Biochemist: The target is a bacterial protein-tyrosine-phosphatase.

Target sequence: MSAPIRILAICVHNSARSQMAEWYLNQFGEGRLAVESAGLEPGVINPLVIEVMREEGVDLSGKPTNGVFDFYRQGRLYDYVLTVCTAEQEARCPLFPGVVRRLHWDLEDPSRVTGSHEEKLEKVRRIRDDIRERAQTLAASLLAGKAAGRVQADAEKAPL

Starting nanobody, numbered sequentially along the chain: QVQLQESGGGLVQAGGSLRLSCAASGGTYSLYAMAWFRQAPGKAREFAAGIRIFGGRTDYEDSVKGRFTISRDNAKNTMYLQMNSLKPEDTAVYYCAAMEYGPPRSISDEDNYKYWGKGTQVTVSS

Here is the predicted structure of the unmutated complex.
Amino acid sequence: MSAPIRILAICVHNSARSQMAEWYLNQFGEGRLAVESAGLEPGVINPLVIEVMREEGVDLSGKPTNGVFDFYRQGRLYDYVLTVCTAEQEARCPLFPGVVRRLHWDLEDPSRVTGSHEEKLEKVRRIRDDIRERAQTLAASLLAGKAAGRVQADAEKAPL
Amino acid sequence: QVQLQESGGGLVQAGGSLRLSCAASGGTYSLYAMAWFRQAPGKAREFAAGIRIFGGRTDYEDSVKGRFTISRDNAKNTMYLQMNSLKPEDTAVYYCAAMEYGPPRSISDEDNYKYWGKGTQVTVSS
Repeated sequence: MSAPIRILAICVHNSARSQMAEWYLNQFGEGRLAVESAGLEPGVINPLVIEVMREEGVDLSGKPTNGVFDFYRQGRLYDYVLTVCTAEQEARCPLFPGVVRRLHWDLEDPSRVTGSHEEKLEKVRRIRDDIRERAQTLAASLLAGKAAGRVQADAEKAPL
Repeated sequence: QVQLQESGGGLVQAGGSLRLSCAASGGTYSLYAMAWFRQAPGKAREFAAGIRIFGGRTDYEDSVKGRFTISRDNAKNTMYLQMNSLKPEDTAVYYCAAMEYGPPRSISDEDNYKYWGKGTQVTVSS
């Protein structure tokens, strides 16, 4: 069984969008993607995100947030880096060696939703569902490339 | 550290029903699947039913298909096993188990499960 494709999902606080991206990509990857997430300024997981992810059968309330610079300092290696923040904030990210491709999703920030609790939940649900759809598409694309043998060629041409 | 707590076992007459529950806590974000395994007196432990966390896909041992239904309450992180049309051969200790993320692996293979409950006794009298 070949090694999984390694992905790092990055946002500012690792409190919402990157957490959801990590979870869905891992699920759609079915053990063939290895996805982690981190933030430029790690915080705590957004309570609305905890609520909407419970609707999907997962409890994020004990999950830590991670610092992207800590991961970089530890020498972690990734095949793909996915940013889910603004282009300006993306420029602050360290350059991990060996990355095949850098990807970006322009996603609404769950921490800035407004309204009643129920209105906020509905807005965060829509963001979650958008991430789920994008994660499904990305996972399918990456695994299709792996099945076609392109992963072996990329590994030979992606030195550190 | 995932912890699992079973409940709902007991004594029931053949043809009757029981509903087992397994509450999961601590780090459930890292789980791929949950399952019920059972061990009858003098026998090896065997798979009864399993469910994947995402999508809810289920699998059953042939001898329980149509009689047992596995389900999960996502909000409560609790898995259930509805056992109908119970037979004396269903008498066993029933264990809740949970599988971490990892490479694709069978949900019916007990070696793929890292976390285990202490078990709950089900006794079916004739």

All structures and changes in binding here are computed predictions, unconfirmed by measurement.

The binder's Phe54, in CDR2, rests against the target's helical Trp23, Tyr24, Gln27 and Phe28. Does F54L damage the interface?

Structural biologist: No, predicted binding improves greatly. Leu54 keeps those neighbours, and the binder's Ile53 now reaches Trp23. The smaller hydrophobic side chain probably lets the loop settle against this aromatic patch. This mutant becomes the running best.

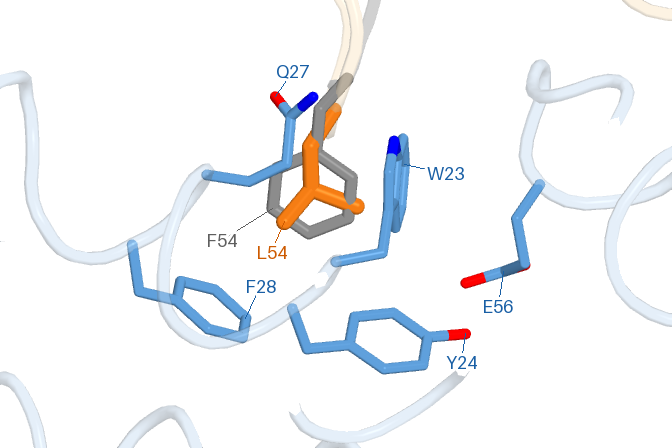
F54L beside target Trp23, Tyr24, Gln27 and Phe28, with the old side chain gray, the new one orange and the target blue. Only one of the repeated predictions is pictured each time, with dashes for its possible hydrogen bonds; some don't hold up in repeat predictions, and the text doesn't count them.

Biochemist: The binder's Tyr32, in CDR1, contacts target Gln27 and Glu30. In CDR3, Pro103 grazes Gly31, and Pro104 meets Met1, Gly31 and Arg32. Is a colleague right that Y32S/P103K/P104R binds more poorly?

Structural biologist: No, it is predicted to bind more strongly, and all three edits carry forward. Ser32 and Lys103 only brush the target, and Arg104 has no lasting contact. However, the binder's Tyr101 gains a backbone hydrogen bond with Gly31, while Arg105 reaches Glu30, close to the like-charged Arg32. Removing the prolines may let CDR3 rearrange, but no edit is isolated.

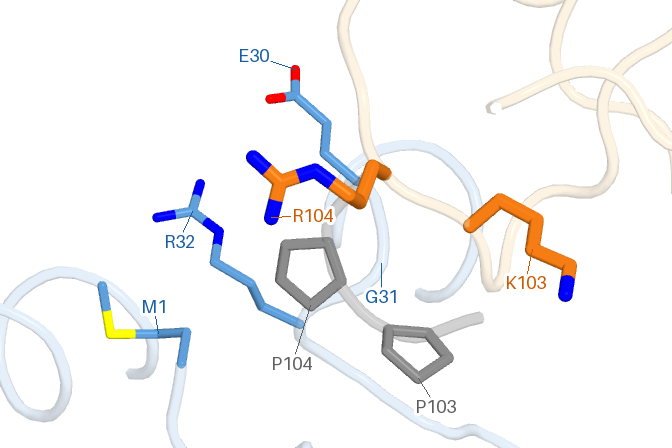
P103K and P104R near target Met1, Glu30, Gly31 and Arg32.

Biochemist: That Arg105 touches target Glu30 and Arg32, while the binder's Glu100 makes no consistent contact. Does E100D/R105Y make the binder stickier?

Structural biologist: Yes, stickier in the prediction, so both edits stay. Asp100 remains uninvolved and Tyr105 just skims Glu30. Relieving repulsion from Arg32 could help, though the edits share the credit.

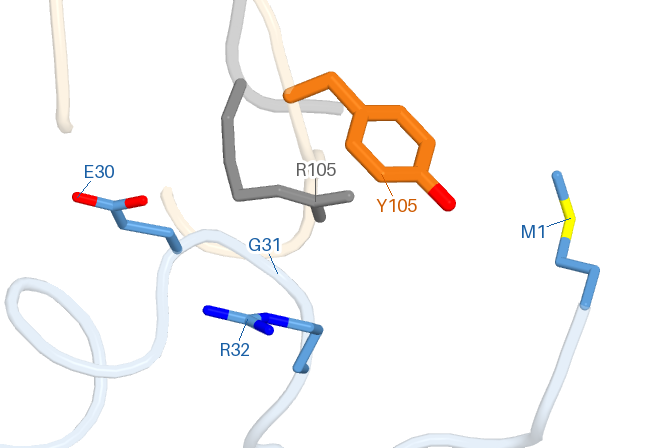
R105Y near target Glu30 and Arg32.

Biochemist: The binder's Leu54 lies on target Trp23, Tyr24, Gln27 and Phe28. Would you expect L54D to destabilise the complex?

Structural biologist: Yes, severe destabilisation is predicted, and no reliable binding arrangement emerges. Burying a carboxylate against aromatic rings would probably cost too much in lost hydration.

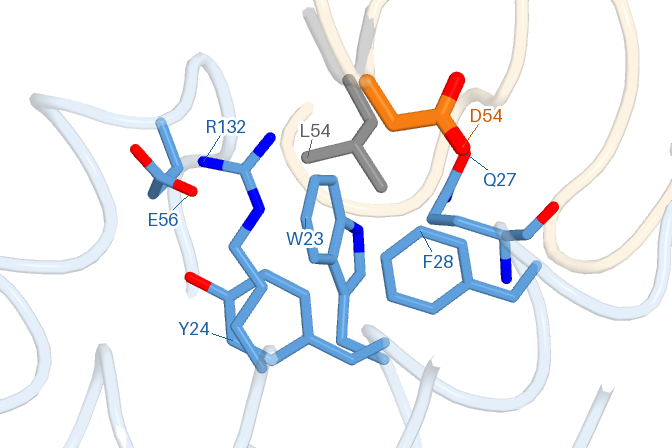
L54D laid onto the earlier pose, beside target Trp23, Tyr24, Gln27 and Phe28.

Biochemist: Does L54W, on that same patch, damage the interface?

Structural biologist: Yes, predicted binding suffers badly, again without a trustworthy pose. Tryptophan may be too bulky, so hydrophobicity alone seems insufficient. Leu54 stays.

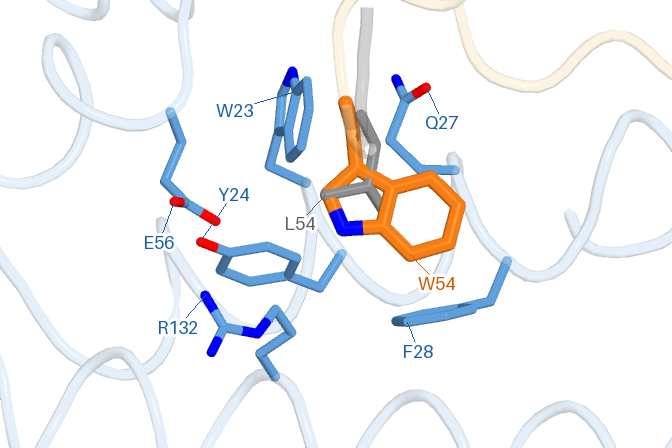
L54W beside target Trp23, Tyr24, Gln27 and Phe28.

Biochemist: The binder's Tyr105 only skims target Glu30. Is my colleague right that Y105D binds more poorly than the running best?

Structural biologist: No, computed binding is comparable. Asp105 sits against Glu30 despite their like charges, perhaps because water screens them. The running best keeps tyrosine.

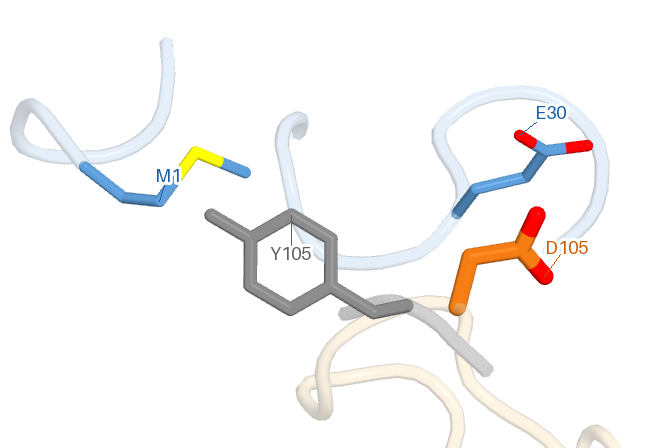
Y105D near target Met1 and Glu30.

Biochemist: The binder's Ser32 brushes target Gln27. Does S32H make it stickier?

Structural biologist: No, it is modelled as about equally sticky. His32 hydrogen-bonds to Gln27, but the binder's Lys103 loses a backbone hydrogen bond it has with Gly31 in the running best. These may cancel, and Ser32 stays.

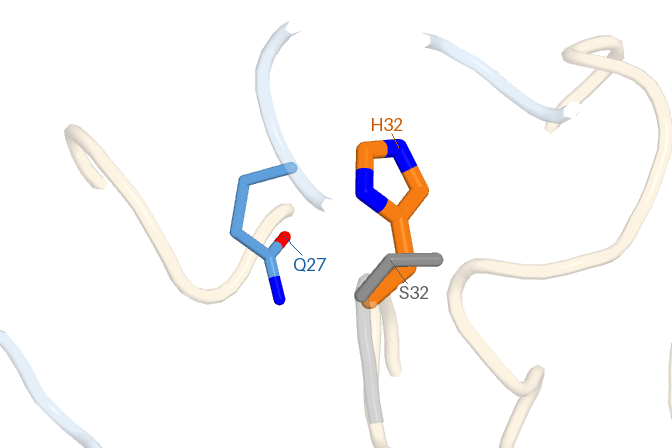
S32H beside target Gln27.

Biochemist: In CDR1, the binder's Tyr29 leans on target Lys63 and hydrogen-bonds through its backbone to Trp23. Would Y29Q destabilise the complex?

Structural biologist: Yes, the predicted loss is large. Gln29 retains the Trp23 bond, touches Val58 and Leu60, and hydrogen-bonds to Asp59's backbone. Yet the Lys63 contact disappears, as does the bond between the binder's Lys103 and Gly31. A flexible amide probably cannot replace a broad ring against lysine's hydrocarbon stem.

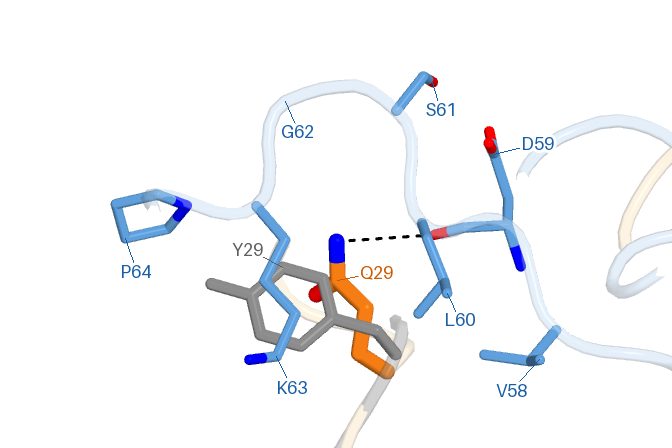
Y29Q beside target Val58, Asp59, Leu60 and Lys63.

Biochemist: The binder's Tyr101 now hydrogen-bonds to target Glu22 and contacts Asn26. Does Y101W damage the interface?

Structural biologist: No, binding is predicted to benefit, giving a new running best. Trp101 spreads across Glu22, Trp23 and Asn26 and bonds backbone to backbone with Gly31, which Lys103 releases. Wider coverage of the helix plausibly outweighs losing the Glu22 hydrogen bond.

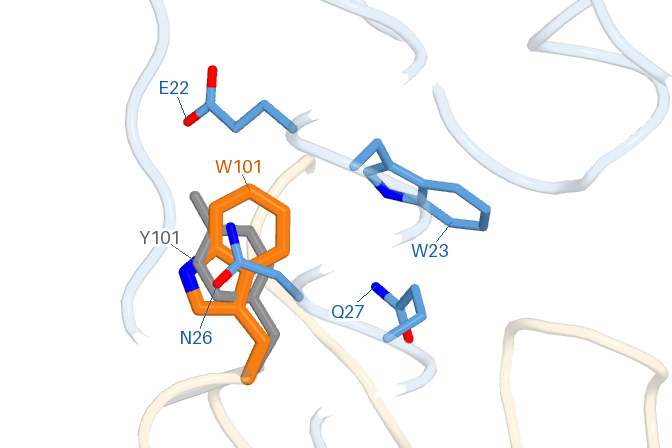
Y101W beside target Glu22, Trp23 and Asn26.

Biochemist: The binder's Leu54 still contacts target Trp23, Tyr24, Gln27 and Phe28. Does the reversion L54F bind more poorly, as my colleague thinks?

Structural biologist: Yes, far more poorly by prediction, with no dependable pose. Phenylalanine docks in the starting design, so the intervening edits may leave less room for a ring.

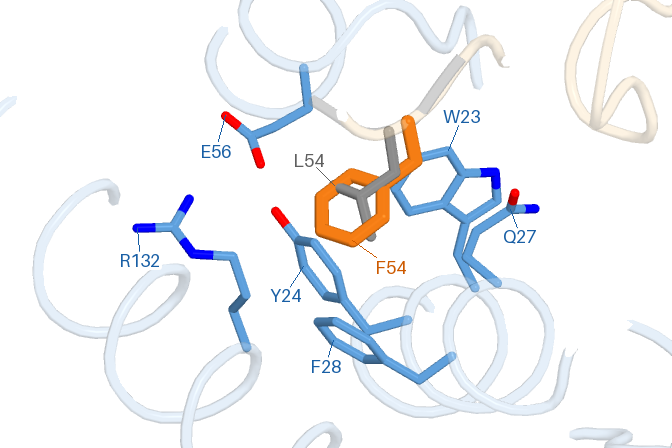
L54F beside target Trp23, Tyr24, Gln27 and Phe28.

Biochemist: Does L54V, at the same spot, make the binder stickier?

Structural biologist: No, it is modelled as much less sticky, and its placement is uncertain. Valine is shorter and branches next to the backbone, so it may not reach across the patch. Leucine's particular shape seems to matter.

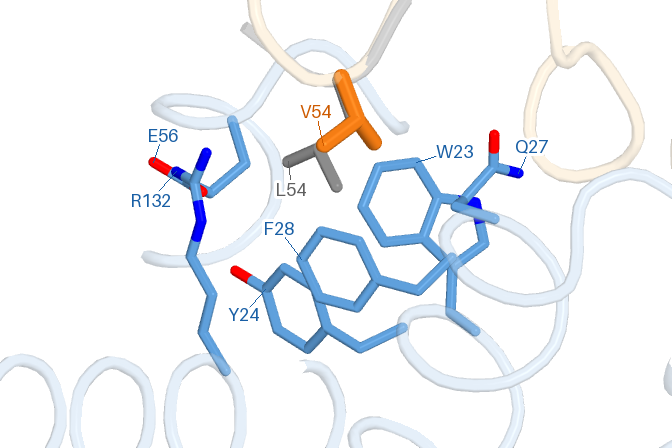
L54V beside target Trp23, Tyr24, Gln27 and Phe28.

Biochemist: The binder's Arg52, in CDR2, forms a salt bridge with target Glu30. Tyr105 now lies against Glu30 and shares a backbone hydrogen bond with it, while Trp101 covers Glu22, Trp23 and Asn26 and bonds to Gly31. Would R52H/W101M/Y105L destabilise the complex?

Structural biologist: Yes, the computed complex is far less stable. His52 loses steady contact, Met101 touches only Asn26 and Gln27, and Leu105 meets Glu30 without the backbone bond. The binder's Arg104 also leaves Met1, a contact it has in the running best. Any of these losses could contribute, and the mutant is dropped.

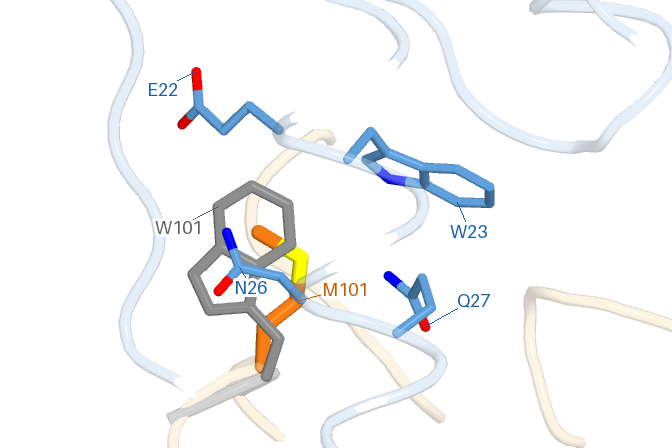
W101M beside target Glu22, Trp23, Asn26 and Gln27.

Biochemist: Does Y105K alone, replacing the binder's tyrosine against target Glu30, damage the interface?

Structural biologist: Yes, predicted binding suffers. Lys105 forms a salt bridge with Glu30, but the backbone bond goes and the binder's Arg52 loses its own bridge. The two positive residues seem to compete for one carboxylate.

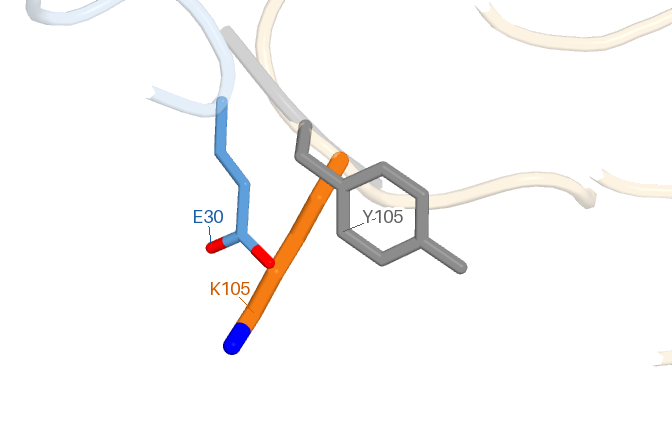
Y105K beside target Glu30.

Biochemist: The binder's Ser32 and Gly102 lightly touch target Gln27 and Gly31, respectively. Is my colleague right that S32G/G102P binds more poorly?

Structural biologist: Yes, the predicted drop is large. Gly32 still grazes Gln27. Pro102 contacts Gln27 and takes the Gly31 backbone bond from Trp101, which now also touches Gln27. The binder's Asn74 gains a hydrogen bond to Glu55's backbone, but the Arg52 bridge and Arg104's contact with Met1 vanish. Altered loop flexibility may shift the binder, though neither edit can be singled out.

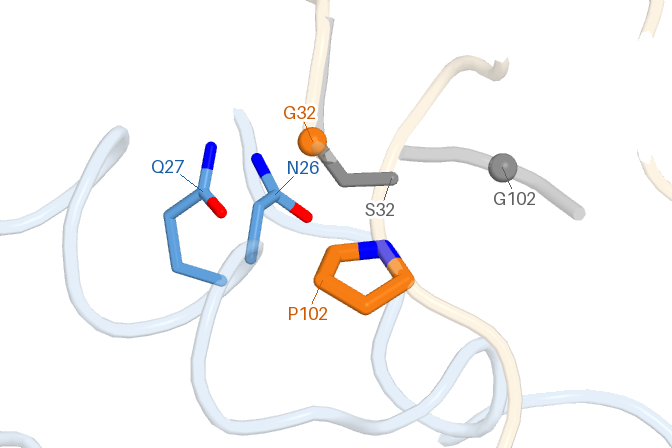
S32G and G102P near target Asn26 and Gln27, with the old binder laid onto the new pose.

Biochemist: The binder's Tyr29 contacts target Trp23 and Lys63, and Tyr105 contacts Glu30. Does Y29E/Y105H make it stickier?

Structural biologist: No, it is expected to be much less sticky, and no convincing pose emerges. Losing the ring at 29 is a suspect, given the Y29Q prediction, but His105 may contribute too.

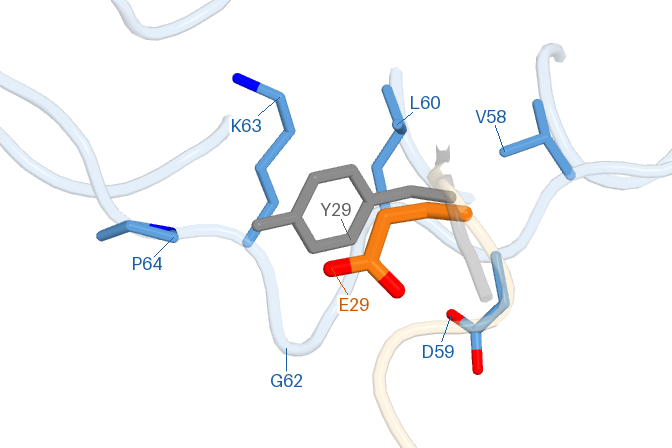
Y29E laid onto the earlier pose, near target Asp59, Leu60 and Lys63.

Biochemist: The binder's Ser32 skims target Gln27, and Leu54 occupies the aromatic patch. Would S32Y/L54F, restoring both starting residues, destabilise the complex?

Structural biologist: Yes, the predicted destabilisation is severe, leaving no credible arrangement. L54F alone behaves similarly, so Tyr32 apparently does not rescue it.

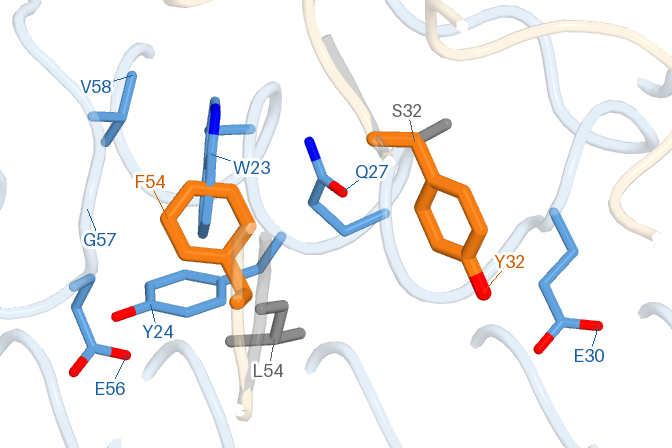
S32Y and L54F laid onto the earlier pose, near target Trp23, Tyr24, Gln27 and Glu30.

Biochemist: The binder's Arg104 lies against target Met1 and Arg32. Does R104M damage the interface?

Structural biologist: Yes, modelled binding weakens. Met104 moves onto Glu30, and the binder's Arg52 loses its salt bridge there, possibly through crowding. Arg104 stays.

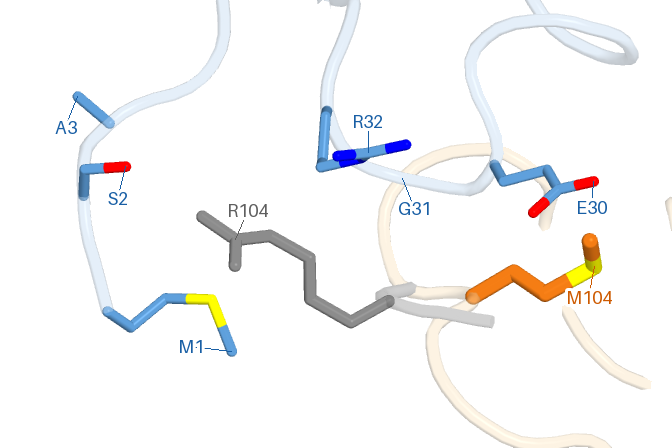
R104M near target Met1, Glu30 and Arg32.

Biochemist: Which design is best overall?

Structural biologist: The one carrying Y32S/F54L/E100D/Y101W/P103K/P104R/R105Y. It is predicted to bind far better than the starting nanobody, with a confidently modelled interface.

Its sequence: QVQLQESGGGLVQAGGSLRLSCAASGGTYSLSAMAWFRQAPGKAREFAAGIRILGGRTDYEDSVKGRFTISRDNAKNTMYLQMNSLKPEDTAVYYCAAMDWGKRYSISDEDNYKYWGKGTQVTVSS

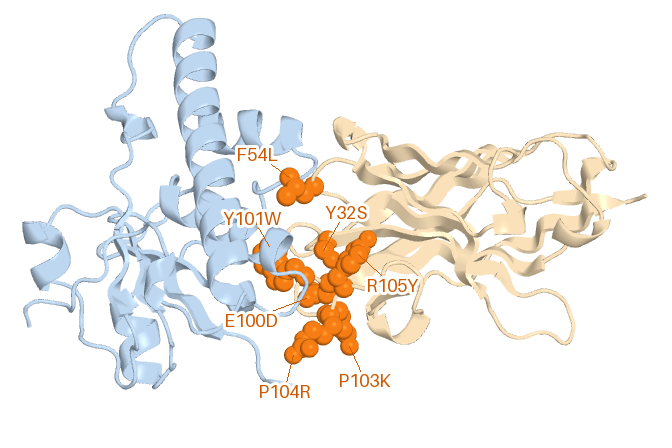
The final complex, with the target pale blue, the binder pale orange and the changed side chains as orange spheres.

Biochemist: What does this target want from a binder?

Structural biologist: The predictions favor close hydrophobic fit along the target's helix from Glu22 to Phe28. That means leucine at binder position 54, with Ile53 beside it, and tryptophan at 101. They also favor Tyr29 against target Lys63, Arg52 paired with Glu30, and Arg104 against Met1 and Arg32. Backbone hydrogen bonds from binder positions 29, 31, 101 and 105 support the pose. The framework's Arg72 and Asn74 meet target Gly57, although neither is varied here.

Positions 32 and 105 show some latitude, accepting histidine and aspartate respectively. The predictions argue against a charged, shorter or aromatic residue at 54, against swapping Tyr29's ring for a flexible polar chain, and against a positive rival to Arg52 at 105. Every mutant that loses the Arg52 bridge is predicted to bind worse, even when it gains contacts elsewhere.